The starting design was a 68-residue minibinder that laid two helices against a DUF892 family protein from Chryseobacterium. Structures and outcomes here were all computed, with each effect inferred by comparing predicted interfaces, and none was measured.

Target: MITKTTNNNTPHQIGSMTKSFPVKKNEVKNPYLYSFFITSLNIIYFAENDIVNFLEYMGKATVAEELREVLECQQLKAKKQVSHLKRIFKLLDEKPEKIESEFIKDILKENDKIMDSTERGSVKRDASFIIATQKILQYKMTTYKGLTELALTVGQDRVANLLEKILDVEKIYKY

Starting design: MEEEEKEPIDLVKYFEDLQHSFIKFADKAADKGKNPEEVFEKAFDFMDSLQKIIIRILQKADEKAEKE

Co-folded model of the target and the binder:
Amino acid sequence: MITKTTNNNTPHQIGSMTKSFPVKKNEVKNPYLYSFFITSLNIIYFAENDIVNFLEYMGKATVAEELREVLECQQLKAKKQVSHLKRIFKLLDEKPEKIESEFIKDILKENDKIMDSTERGSVKRDASFIIATQKILQYKMTTYKGLTELALTVGQDRVANLLEKILDVEKIYKY
Amino acid sequence: MEEEEKEPIDLVKYFEDLQHSFIKFADKAADKGKNPEEVFEKAFDFMDSLQKIIIRILQKADEKAEKE
Repeated sequence: MITKTTNNNTPHQIGSMTKSFPVKKNEVKNPYLYSFFITSLNIIYFAENDIVNFLEYMGKATVAEELREVLECQQLKAKKQVSHLKRIFKLLDEKPEKIESEFIKDILKENDKIMDSTERGSVKRDASFIIATQKILQYKMTTYKGLTELALTVGQDRVANLLEKILDVEKIYKY
Repeated sequence: MEEEEKEPIDLVKYFEDLQHSFIKFADKAADKGKNPEEVFEKAFDFMDSLQKIIIRILQKADEKAEKE
């Protein structure tokens, strides 16, 4: 089976000739809202994984020890959030499905331009890395706030509690 | 139904586009010498309000589908 596009409950993408695994759709209350929630979770989950790799890349490209320490701290935070999101998918009995984040794509593109036009250890490059981390922080805070509200609205209180803890960690490093 | 591109995934992509654009605008405003903490706080509050509107829209869509 290639797809299940017979009506508007198509989850997304191409199925194989093998039938999709059975899923009991009558278990989902408010299916449109729940689908929005799961799609948003998928986006942030893969975004956090990309952020981990990006922060490592920036850390290797910086000379200033104080900046490297900040980038490493932010990377450890992102790794922790990946672990929390894995637990959230498990609690929901959902499998992560990759959906690209336009935010991450643009951050990577901006960084490529900075790397091409600056020298290692320059003030301009270091400032651009700091700005990138601030944009990432704002993206994560607004995303996790929204996910917490969505989880509460769909009646997933345990998931909402985990998402709120994630948001609280992000706020600590707001400075 | 023919408008399946308007399903939840399309709304999430649209929301992310707005989120991205607003963060860029807030960042640019802060760079022009405005209080950066105040600008980012207002941006956060605005995005929070948009999320609540989207939730209401999706709740209404779910209610309509249930009544068929």

The binder's Pro8, Leu11, Val12, Ile54 and Leu58 gathered around the target's Phe36. Farther along, its first helix reached the target's Phe103, Asp106 and Tyr139, while its second followed the target from Gln138 to Thr153. Each mutant was compared with the baseline, the best design up to that point.

Modeling suggested that, upon Asp48→Glu in the second helix, the binder lost affinity. Asp48 had rested against the target's Lys145, close to the like charge of Glu149. The mutant could not be placed reliably, but a longer acid may have aggravated that repulsion.

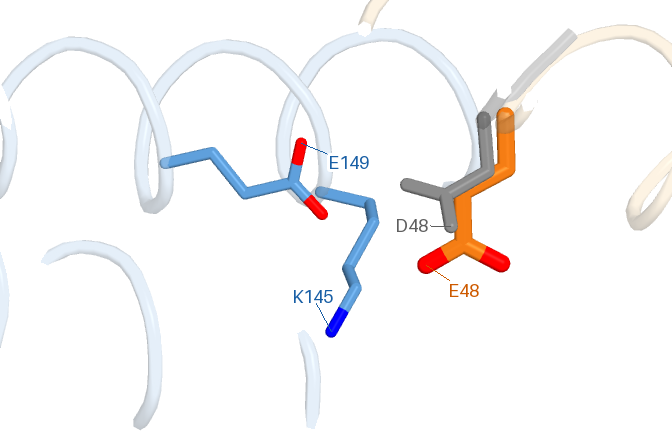
Asp48→Glu beside Lys145 and Glu149, with the old side chain gray, the new one orange and target residues blue. Here and below, any dashes link polar atoms that lie close in one sampled model; some don't hold up in repeat predictions, and the text doesn't count them.

The Gln19→Asp mutant, set against the baseline, was a weaker predicted binder. From the first helix, Gln19 had touched the target's Tyr139 and hydrogen-bonded to Thr142 and Thr143. No dependable binding mode emerged with aspartate, which is shorter and charged and probably could not reproduce those bonds.

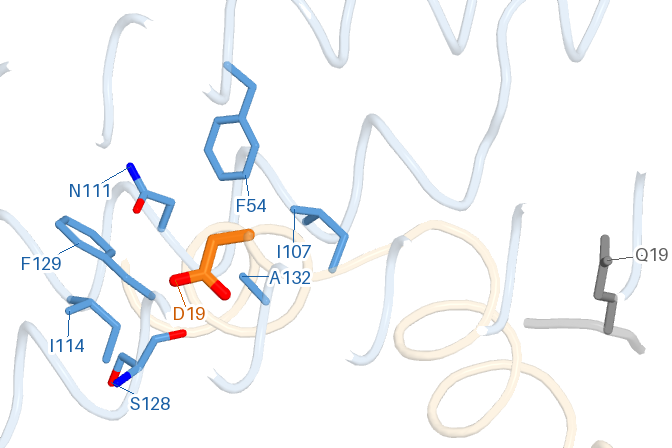
Gln19→Asp laid onto the baseline's pose, with the target's Phe54, Ile107, Asn111, Ile114, Ser128, Phe129 and Ala132.

Leu11→Glu, also in the first helix, was classed as affinity-reducing in the prediction. Leucine had leaned on the target's Phe36, and the mutant's position was uncertain. Burying a carboxylate costs it its water, a likely penalty in this oily cluster.

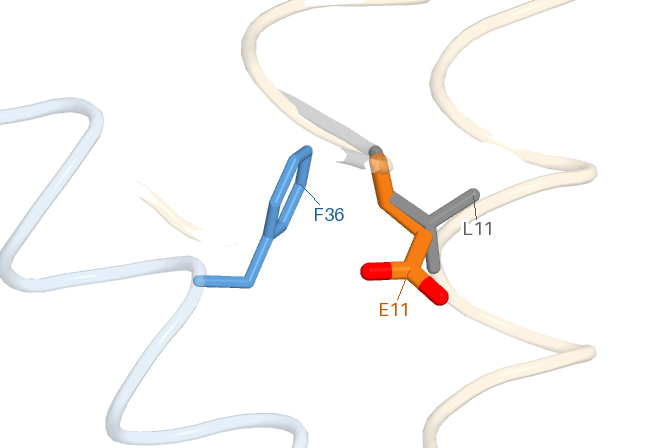
Leu11→Glu next to the target's Phe36.

Benchmarked against the baseline, the mutant combining Glu7→Lys, Leu11→Ile and Phe40→Asp ranked lower for predicted binding. The binder's Glu7, in a loop, had no lasting target contact, while Leu11 met the target's Phe36 and Phe40 met its Gln138. With no trustworthy complex and the replacements made together, none could be singled out.

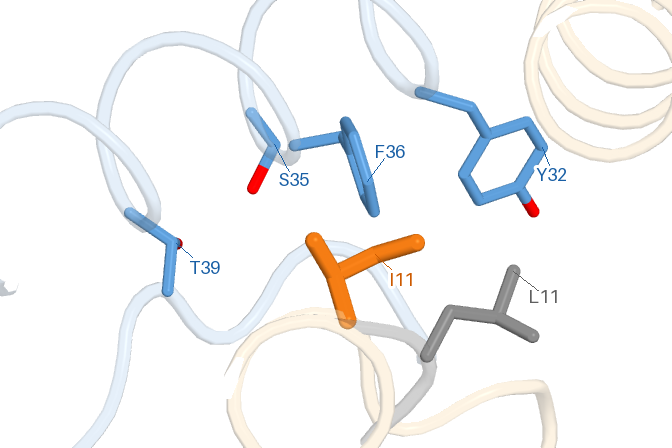
Leu11→Ile laid onto the baseline's pose, with the target's Tyr32, Ser35, Phe36 and Thr39.

For Asp62→His, the computed effect on binding was unfavorable. Late in the second helix, Asp62 had nestled against the target's Asn30, Pro31 and Tyr32 and hydrogen-bonded to the backbone of Tyr32 and Leu33. A target helix begins there, and its exposed backbone NH groups suit a carboxylate. Histidine, which left the binding mode unresolved, was presumably a poor substitute.

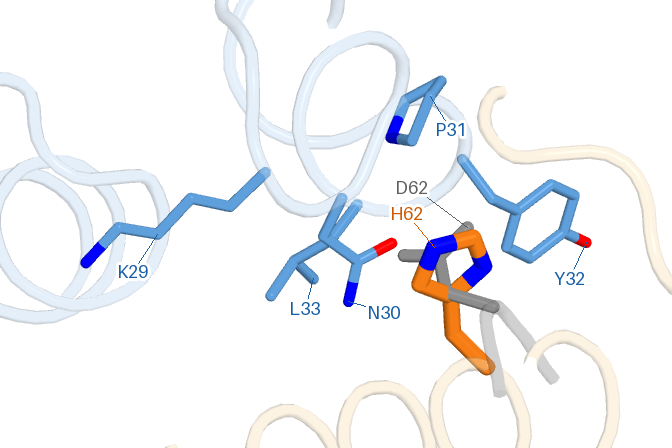
Asp62→His beside the target's Lys29, Asn30, Pro31, Tyr32 and Leu33.

With Gln19→His, modeling suggested that the binder lost affinity, and it offered no convincing placement. Histidine can form hydrogen bonds, but its rigid ring may not have reached the target's Thr142 and Thr143 as glutamine did. Together with the aspartate result, this pointed to a need for glutamine's length and flexible amide.

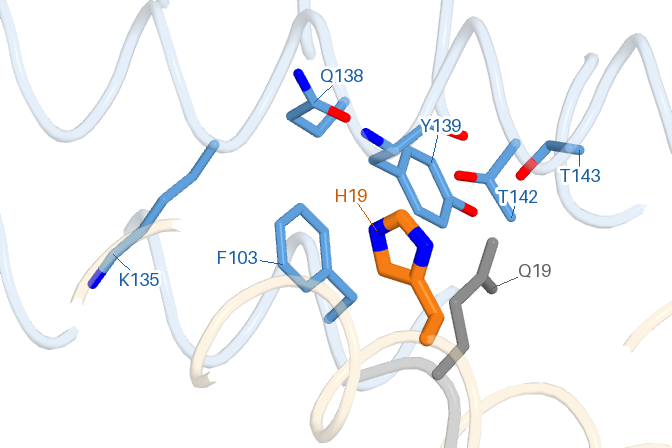
Gln19→His among the target's Phe103, Lys135, Gln138, Tyr139, Thr142 and Thr143.

Set against the baseline, Asp62→Asn gave a weaker predicted binder. Its docking was uncertain, although asparagine nearly matches aspartate in shape. Since histidine had also fallen short, the negative charge probably mattered for engaging the backbone of the target's Tyr32 and Leu33.

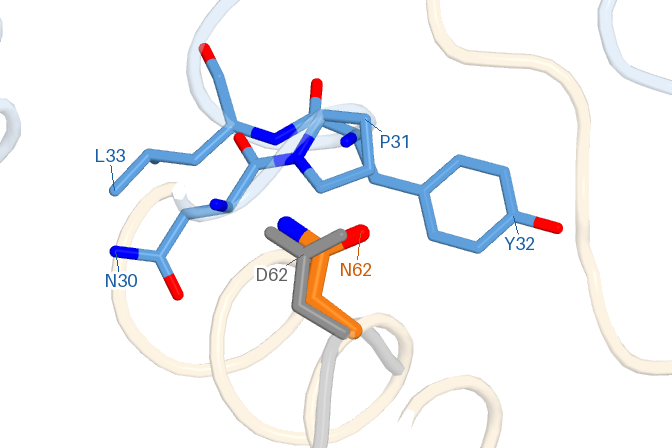
Asp62→Asn laid onto the baseline's pose, with the target's Asn30, Pro31, Tyr32 and Leu33.

The prediction classed His20→Leu, in the first helix, as affinity-enhancing. Histidine had touched the target's Phe103 and Asp106 and hydrogen-bonded to the latter, whereas leucine kept only a contact with Asp106. Elsewhere, the binder's Glu16 gained contact with the target's Glu102, and its Phe40 with Met141. Leucine favors helices and may have helped the binder settle, though its own contacts did not explain the gain. This mutant became the baseline.

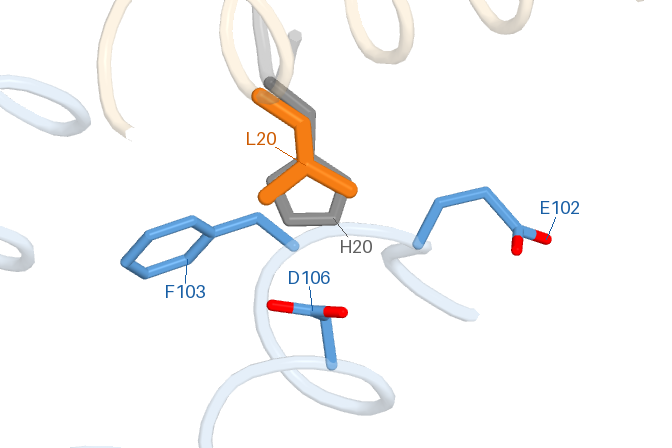
His20→Leu near the target's Glu102, Phe103 and Asp106.

Benchmarked against that baseline, the mutant with Glu4→Leu, Ala43→Leu and Phe44→Gln ranked higher for predicted binding. Binder position 4, in a loop, had no stable target contact before or after. In the second helix, Leu43 reached the target's Gln138 and Thr142, which alanine had not, while Gln44 kept phenylalanine's contacts with Thr142 and Lys145 but gave up Met141.

Around them, the binder's Gln19 gained a hydrogen bond to the target's Tyr139 backbone, Leu20 met Phe103, and Phe40 met Thr142. The binder's Val12, Asp48 and Ile55 lost touch with Ser40, Lys145 and Glu149, respectively. Fuller packing around the target's Thr142 was a plausible cause, but no replacement was tested alone. All three were carried forward.

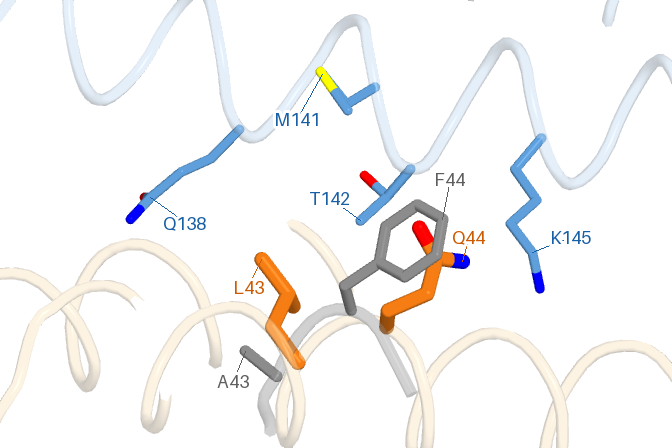
Phe44→Gln and Ala43→Leu facing the target's Gln138, Met141, Thr142 and Lys145.

For Ile23→Asp, the computed effect was strongly unfavorable. This first-helix isoleucine had sat among the target's Phe103, Lys135, Gln138 and Tyr139, and the mutant found no reliable fit. A short acid probably could not replace a hydrophobic side chain between those aromatic rings, even with a lysine nearby.

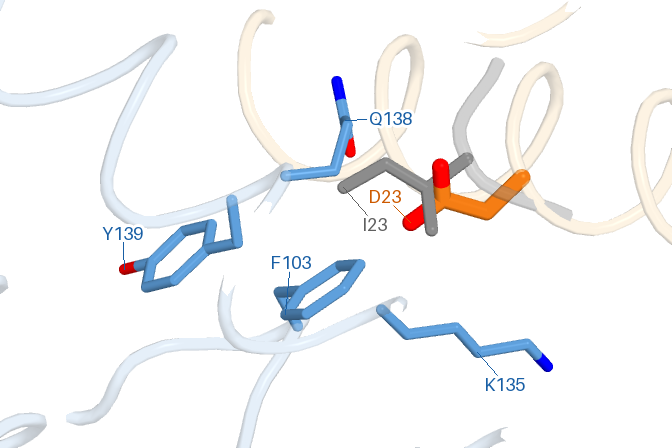
Ile23→Asp among the target's Phe103, Lys135, Gln138 and Tyr139.

Modeling suggested that, upon Asp27→Gln, Gln59→Leu and Asp62→Trp together, the binder lost a great deal of affinity. Its Asp27 had contacted the target's Lys135, Gln59 had only grazed Leu33 and Thr153, and Asp62 had held the backbone of Tyr32 and Leu33. The new arrangement was unresolved. Earlier mutants made losing Asp62 a reasonable suspect, but the other replacements could have contributed.

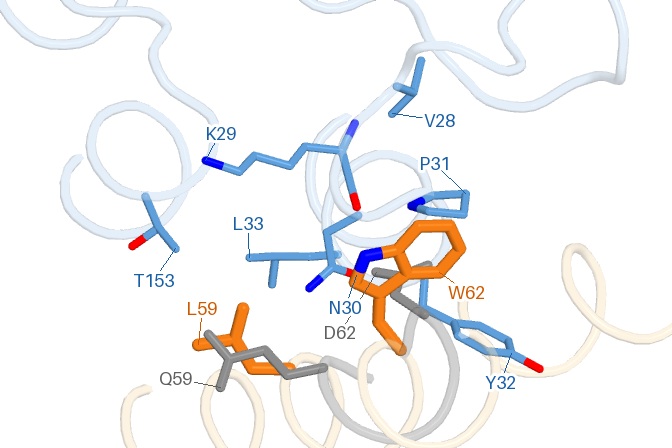
Asp62→Trp and Gln59→Leu with the target's Val28 through Leu33 and Thr153.

The Asp27→Asn mutant, set against the baseline, was a stronger predicted binder. This first-helix aspartate had formed a salt bridge with the target's Lys135 in the starting design, but by now merely touched it. Asparagine kept the contact and added a hydrogen bond to the target's Gln138, perhaps because its amide can donate as well as accept. It joined the baseline.

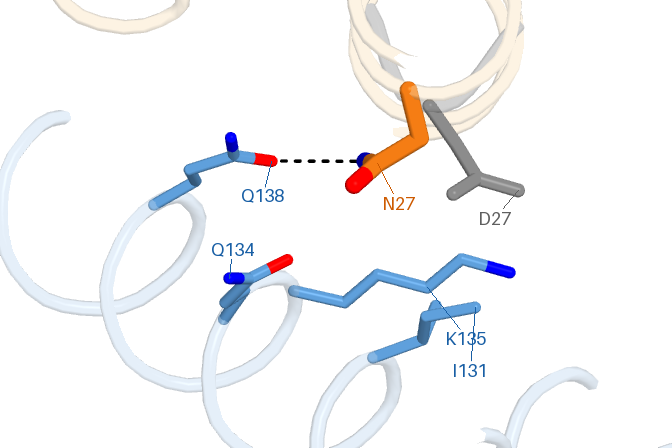
Asp27→Asn near the target's Ile131, Gln134, Lys135 and Gln138.

Pro8→Tyr, early in the first helix, was classed as affinity-reducing in the model. Proline had fitted against the target's Tyr32, Ser35 and Phe36, and tyrosine lost Phe36. The binder's Leu4 and Lys13 picked up the target's Tyr32 and Glu102, respectively, but its Glu5 neared the like-charged Glu97 and its Asn27 left Lys135. The bulky ring may have nudged the helix out of place.

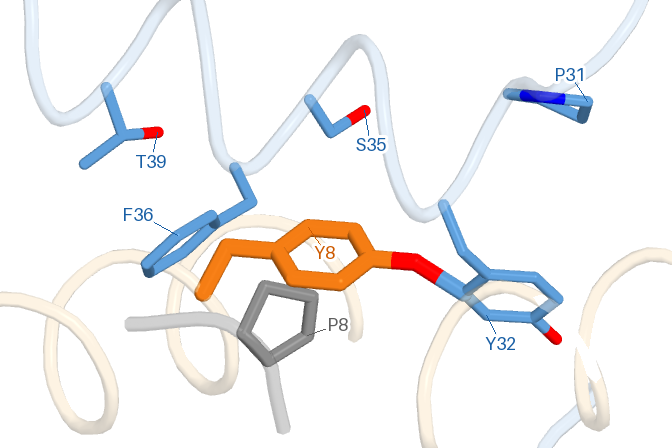
Pro8→Tyr beside the target's Pro31, Tyr32, Ser35, Phe36 and Thr39.

Benchmarked against the baseline, Lys24→Arg ranked about equally for predicted binding. Either side chain reached from the first helix to form a salt bridge with the target's Asp106, so either positive group seemed to serve. The binder's Asp48 also ceased to sit near the target's Glu149, without evident benefit. Lysine stayed.

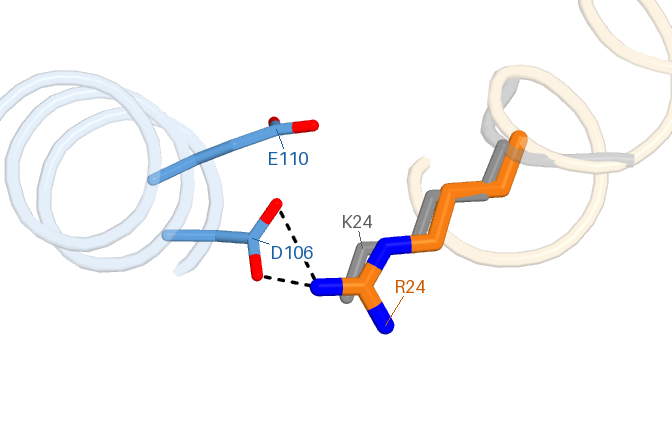
Lys24→Arg near the target's Asp106 and Glu110.

For Glu5→Asp, the computed effect was essentially nil. Neither acid held on to the target from this loop position, and a new contact between the binder's Leu20 and the target's Glu102 made no clear difference. The replacement was not kept.

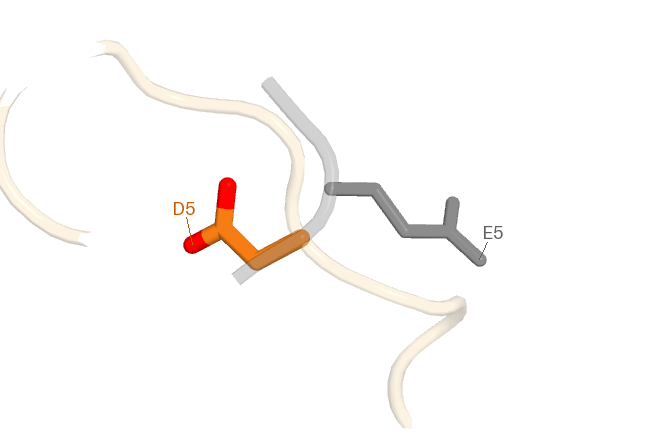
Glu5→Asp, with no target residue close enough to be drawn.

The best design overall carried Glu4→Leu, His20→Leu, Asp27→Asn, Ala43→Leu and Phe44→Gln. Its predicted binding ranked far above the start's, and its interface was modeled with confidence.

Final design: MEELEKEPIDLVKYFEDLQLSFIKFANKAADKGKNPEEVFEKLQDFMDSLQKIIIRILQKADEKAEKE

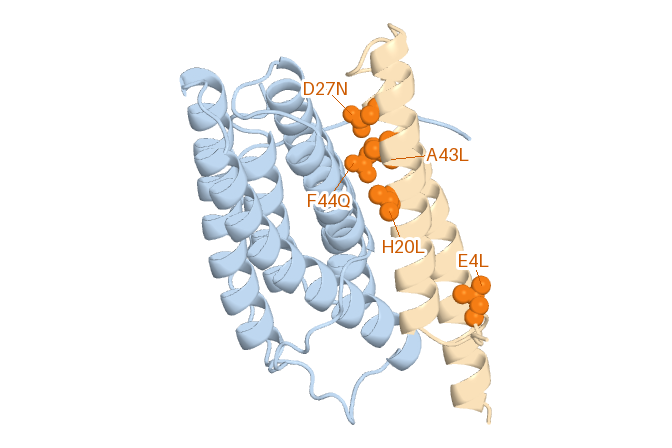
The final complex, with the target pale blue, the binder pale orange and side chains that differ from the start as orange spheres.

For this target, the predictions favor a hydrophobic cluster around its Phe36, including the binder's compact Pro8 and nonpolar Leu11, and a hydrophobic Ile23 between its Phe103 and Tyr139. They favor leucine over histidine at binder position 20 and, as part of a combined change, Leu43 and Gln44 beside the target's Thr142.

The favored polar contacts are more particular: the binder's Gln19 for the target's Thr142 and Thr143, Asn27 for its Gln138, and Asp62 for the backbone of its Tyr32 and Leu33. Either lysine or arginine at binder position 24 can pair with the target's Asp106. The predictions argue against acids at binder positions 11, 19 and 23, histidine at 19, tyrosine at 8, a longer acid at 48, and giving up the aspartate at 62.